The target is group IID secretory phospholipase A2 (isoform X1) from Grammomys surdaster.

Target sequence: MWAAAGWTLSESGGLRLLIGVTATQGGLLNLNKMVNHMTGKKAAFNYWPYGCHCGLGGKGQPKDATDWCCQKHDCCYAHLKTDGCRSLTDNYKYSISQGVIQCSDRGSWCERQLCACDKEVALCLKQNLDSFNKRLRYYWRPHCKGKTPTC

Starting minibinder sequence: SNLSPEEKEEKKEELRAMLIRIKELRDAGKHEEGSKEYNAHYDLMEYYVLRGQVDEDAVLILIVEILPN

Every structure and outcome here comes from computer prediction, and none from a lab measurement.

The first candidate makes the swaps R26->K in binder helix 1 and S35->K in helix 2, and it ranks far higher than the start. The starting design has no reliable predicted placement on the target. Now K26 rests against the target's W140 and P142, and K35 against its W140 and H143. Lysine's long hydrocarbon stem suits such ring surfaces, though neither swap can be credited alone. This candidate becomes the parent, the design on which further swaps are made.

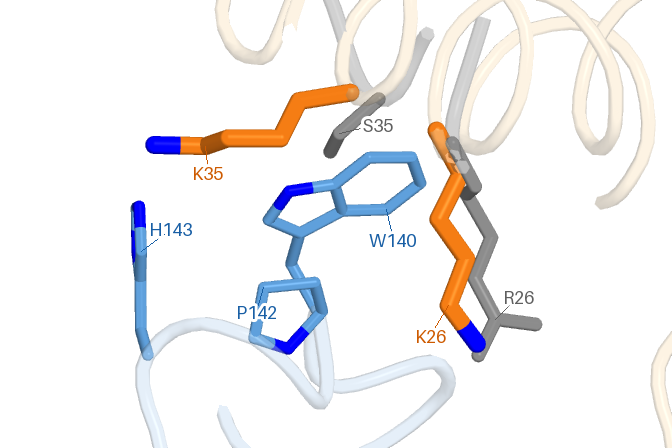
R26->K and S35->K near target W140, P142 and H143, with the old binder laid onto the new pose, old side chains gray, new ones orange and target residues blue. These views use one predicted model apiece and draw its polar contacts as dashes; the description keeps to bonds found in a majority of the models.

Next, I61->V in binder helix 3 is expected to hurt. Both side chains touch the target's Q25, but valine is a carbon shorter and may fit less snugly. Binder M45 also loses contact with target F45. The parent keeps I61.

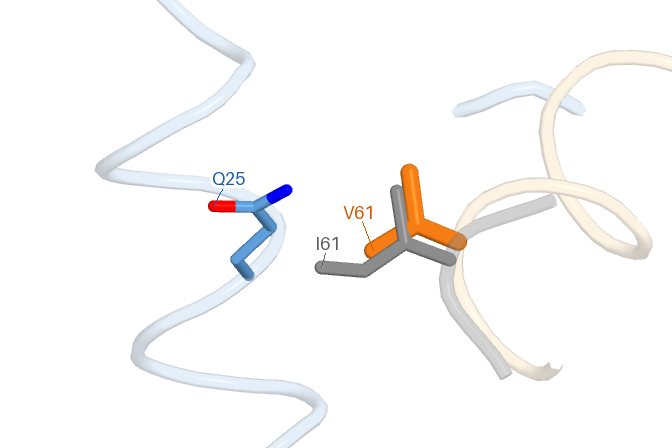
I61->V beside target Q25.

With H41->F and Y42->F in helix 2, computed binding goes up sharply. H41 hydrogen-bonds to target Y138, whereas F41 makes no lasting contact. Y42 hydrogen-bonds to target R137 and the backbone of F45; F42 gives up those bonds and nestles among target F45, P49 and Y138. Meanwhile binder E46 gains a salt bridge to R137 and a hydrogen bond to Y138, and binder M45 reaches target A44. Plausibly a plain ring suits this hydrophobic patch and leaves the polar partners to E46. Both swaps enter the parent.

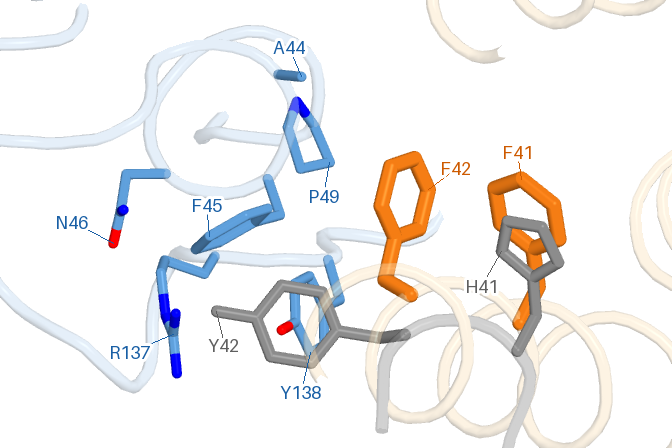
H41->F and Y42->F with target F45, P49, R137 and Y138.

Combining F42->V and E46->W in helix 2 is predicted to be severely damaging. The binder no longer settles convincingly on the target, so there are no new contacts to read. Valine may be too short to replace the ring, and tryptophan cannot form a salt bridge with target R137. Neither swap is kept.

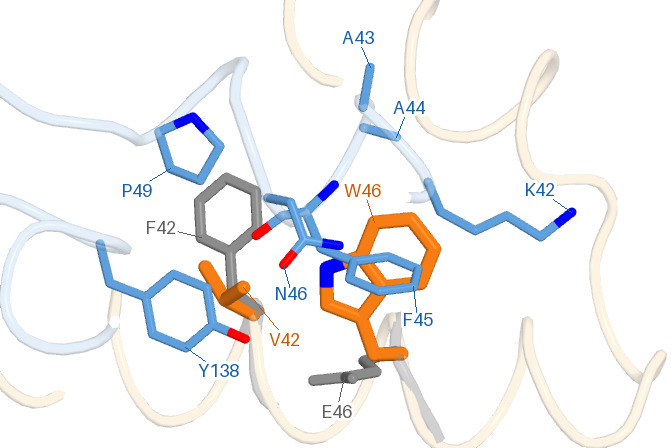
F42->V and E46->W, laid onto the parent's pose, near target F45, P49 and Y138.

The swap H31->N in helix 2 is predicted to be harmless, with little change in rank. Asparagine preserves the hydrogen bond to target W140 and leans on that residue instead of P142. Elsewhere, binder I63 gains target W48 while binder V49 loses target K42. Histidine's ring seems dispensable here, but with no clear gain the parent stays as it is.

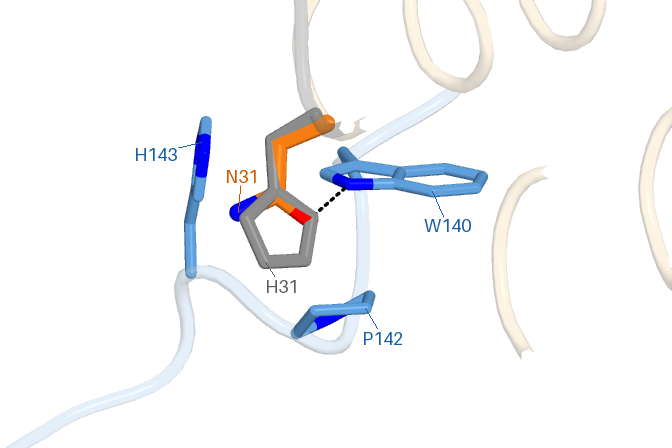
H31->N near target W140, P142 and H143.

A candidate carrying F42->M and E46->I ranks much lower. Methionine retains only Y138 from the target patch that F42 covers. Isoleucine still touches target F45 but cannot make glutamate's polar bonds to R137 and Y138. Binder M45, V49 and E56 lose contacts too, suggesting that the disturbance spreads. The pair is dropped.

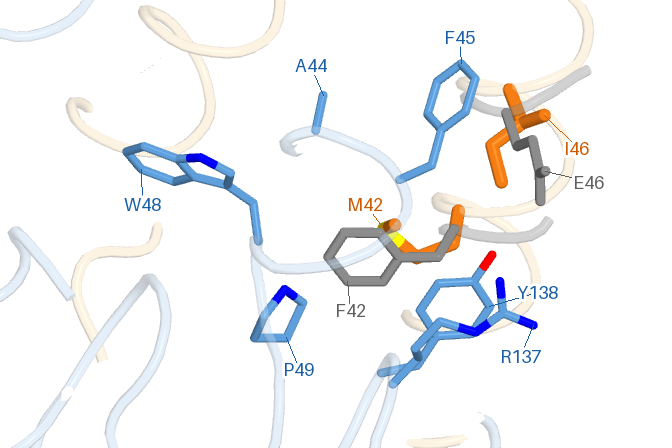
F42->M and E46->I with target F45, P49, R137 and Y138.

In helix 3, L60->N with V64->I is expected to hurt badly. L60 sits against target L28, N32 and W48, while the polar asparagine only grazes N32, A44 and W48. Position 64 keeps target L56 but trades L28 for V21 and W48. Both positions thus let go of L28, and binder Y38, F42 and V49 also shed contacts. Lost hydrophobic cover is a likely cause, and the parent retains L60 and V64.

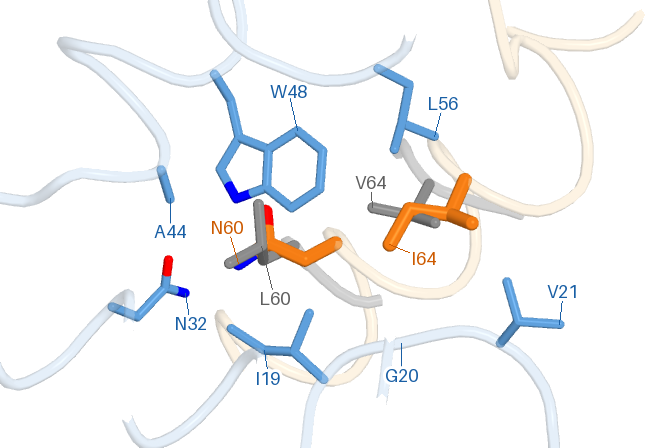
L60->N and V64->I among target V21, N32, A44, W48 and L56.

On its own, M45->V in helix 2 is predicted to be advantageous. Methionine touches target A44 and F45, and valine only F45. Binder E56 gains a hydrogen bond to the backbone of target A43 while losing its salt bridge to K42, and binder V49 loses K42 as well. The shorter side chain may let E56 settle against this target loop, although the contacts alone do not establish why the trade pays. V45 is carried forward.

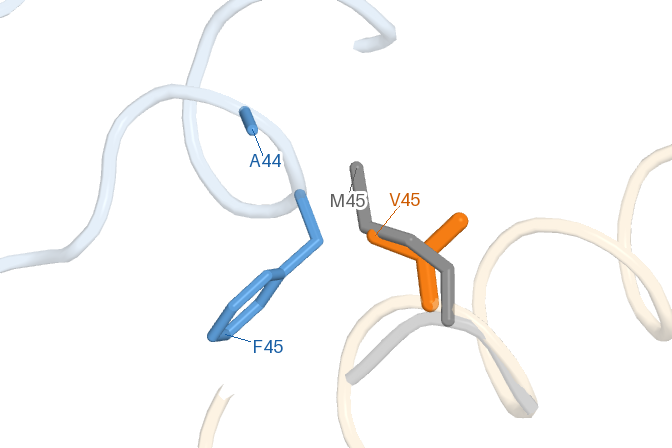
M45->V beside target A44 and F45.

Computed binding goes down steeply with V49->L in helix 2 and E56->H in helix 3. Leucine touches target F45 just as valine does. The visible change is at binder position 56, where glutamate hydrogen-bonds to target N32, N36 and the backbone of A43 and A44, and histidine merely rests on A44. Binder E46 also loses its salt bridge, and F42 and L60 lose contacts. The missing hydrogen bonds are the natural suspect, though leucine may contribute. The parent is unchanged.

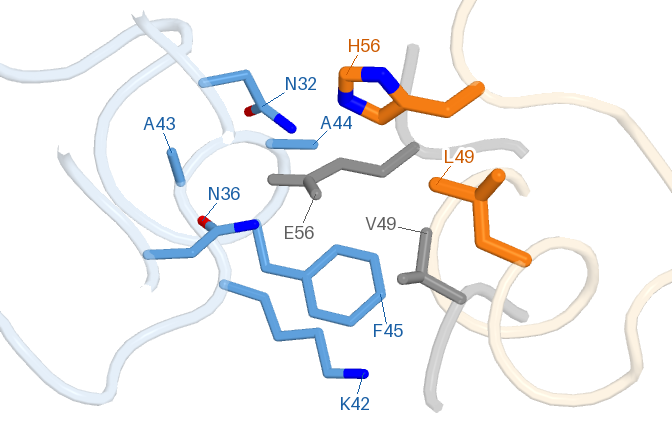
V49->L and E56->H with target N32, N36, A43, A44 and F45.

The pair K26->W and E56->A is predicted to be very harmful. Tryptophan keeps target W140 and P142 and adds R141, but alanine has no polar side chain and only brushes target A44. Binder V64 also slips off target L56. Whatever the larger ring offers, it apparently cannot offset the lost hydrogen bonds, and both swaps are discarded.

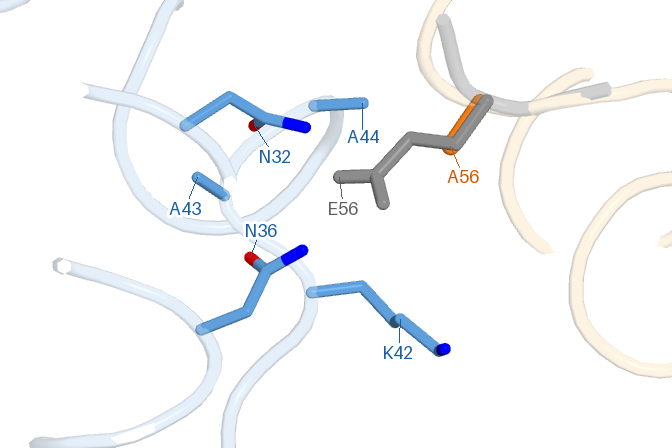
E56->A near target N32, N36, K42, A43 and A44.

Swapping H31->L and G34->I in helix 2 gives a candidate that ranks far lower. Leucine cannot hydrogen-bond to target W140 and scarcely reaches it. Isoleucine presses on W140 where glycine hardly touches, yet binder I22 loses W140, and K26 loses both W140 and P142. The added bulk may push this target loop away from helix 1. H31 and G34 stay.

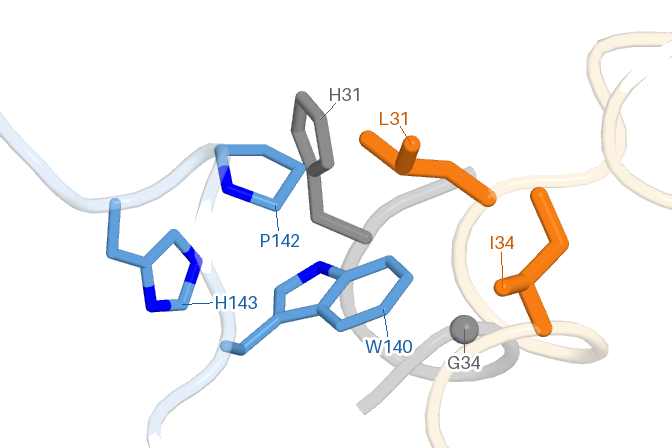
H31->L and G34->I near target W140, P142 and H143.

F42->M, this time with P68->W in the binder's C-terminal tail, is expected to hurt a great deal. Here methionine keeps target F45, P49 and Y138, and tryptophan lies on target G55 and L56, where proline only skims L56. However, binder I61 loses target Q25 and V64 loses target L28. The tryptophan may displace helix 3, or methionine may fit less well than a ring; the contacts cannot decide. Neither is adopted.

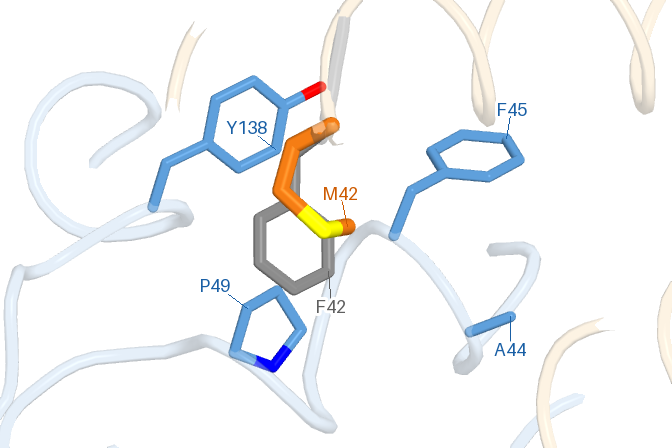
F42->M with target A44, F45, P49 and Y138.

Together, H31->S and E56->D are predicted to be tolerated, ranking about level with the parent. Serine hydrogen-bonds to target W140 and H143. The shorter aspartate gives up target K42, A43 and A44 but still bonds to N32 and N36. Binder D57 adds a bond to N32 and V49 regains K42, while V64 loses target L28. Preserving the bonds to W140 and the asparagines may be what matters most. The parent stands.

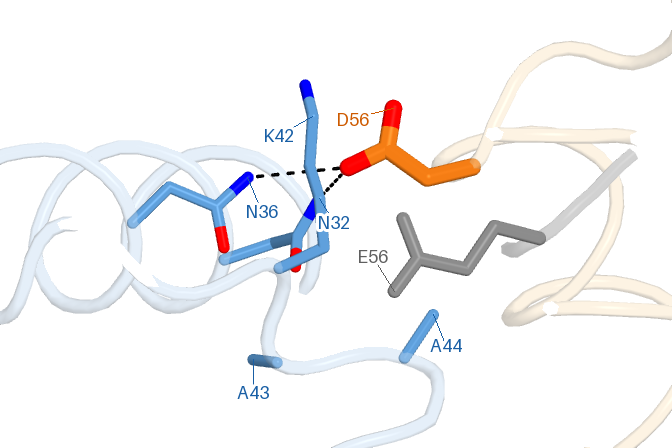
E56->D near target N32, N36, K42, A43 and A44.

With F42->L and E46->Y, computed binding goes down drastically, and no dependable complex is predicted. The parent's ring against target F45, P49 and Y138 is gone, as is the charge that pairs with R137. Either loss could be responsible, and the candidate is set aside.

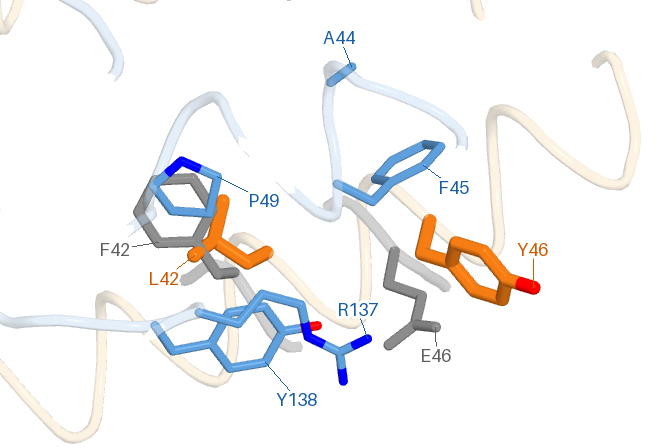
F42->L and E46->Y with target F45, P49, R137 and Y138.

K26->I plus E56->R is predicted to be highly damaging, and the binder's position becomes uncertain. Arginine puts a long, positive side chain where glutamate accepts hydrogen bonds, close to the target's positive K42. Isoleucine may also follow target W140 and P142 less well than flexible lysine. The parent keeps K26 and E56.

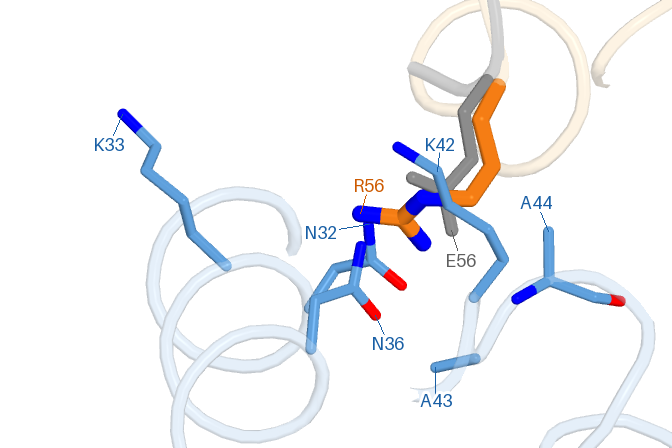
E56->R, laid onto the parent's pose, near target N32, K33, N36 and K42.

The single swap E56->T ranks lower. Threonine touches target A44 but makes none of glutamate's hydrogen bonds, probably because it is too short. Binder D57 picks up target N32 and I63 picks up W48, without making up the difference. With no accompanying swap, this is the cleanest evidence that position 56 matters. E56 remains.

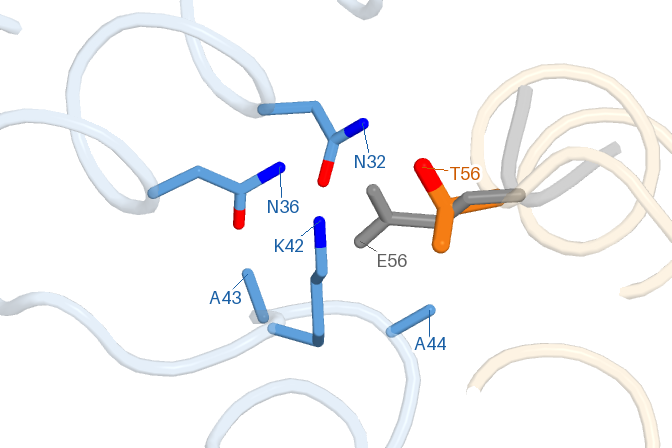
E56->T near target N32, N36, K42, A43 and A44.

The best design overall carries R26->K, S35->K, H41->F, Y42->F and M45->V. It ranks far above the start and has a confidently predicted interface.

Final sequence: SNLSPEEKEEKKEELRAMLIRIKELKDAGKHEEGKKEYNAFFDLVEYYVLRGQVDEDAVLILIVEILPN

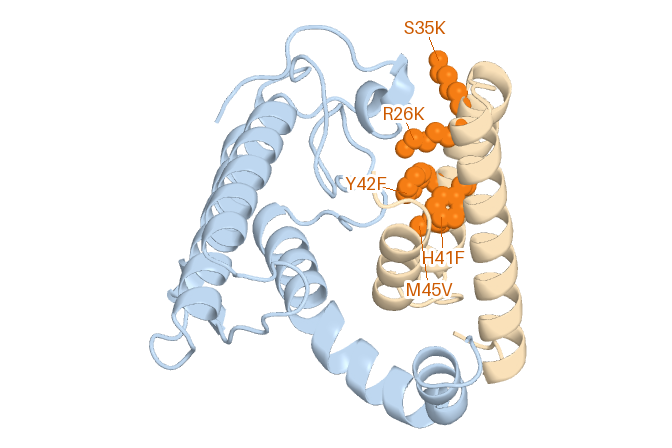
The final complex, with the target pale blue, the binder pale orange and side chains that differ from the start as orange spheres.

Around target W140 and P142, the predictions favor long hydrocarbon surfaces from binder I22, K26 and K35, plus a hydrogen-bonding side chain at 31, where histidine, asparagine and serine all appear workable. Leucine at 31 combined with bulk at 34 is best avoided.

At target F45, P49 and Y138, they favor binder Y38 and F42, flanked by a compact V45 and by V49 and L50, with acidic E46 facing target R137. Every candidate that replaces F42, with or without E46, ranks far lower, though neither is changed alone.

Along binder helix 3, the predictions favor an acid at 56 that reaches target N32 and N36, hydrophobic L60 and V64 over target L28 and W48, and isoleucine rather than valine at 61 against target Q25. Avoid neutral or positive residues at 56, and be wary of bulky swaps that gain a local contact while loosening others.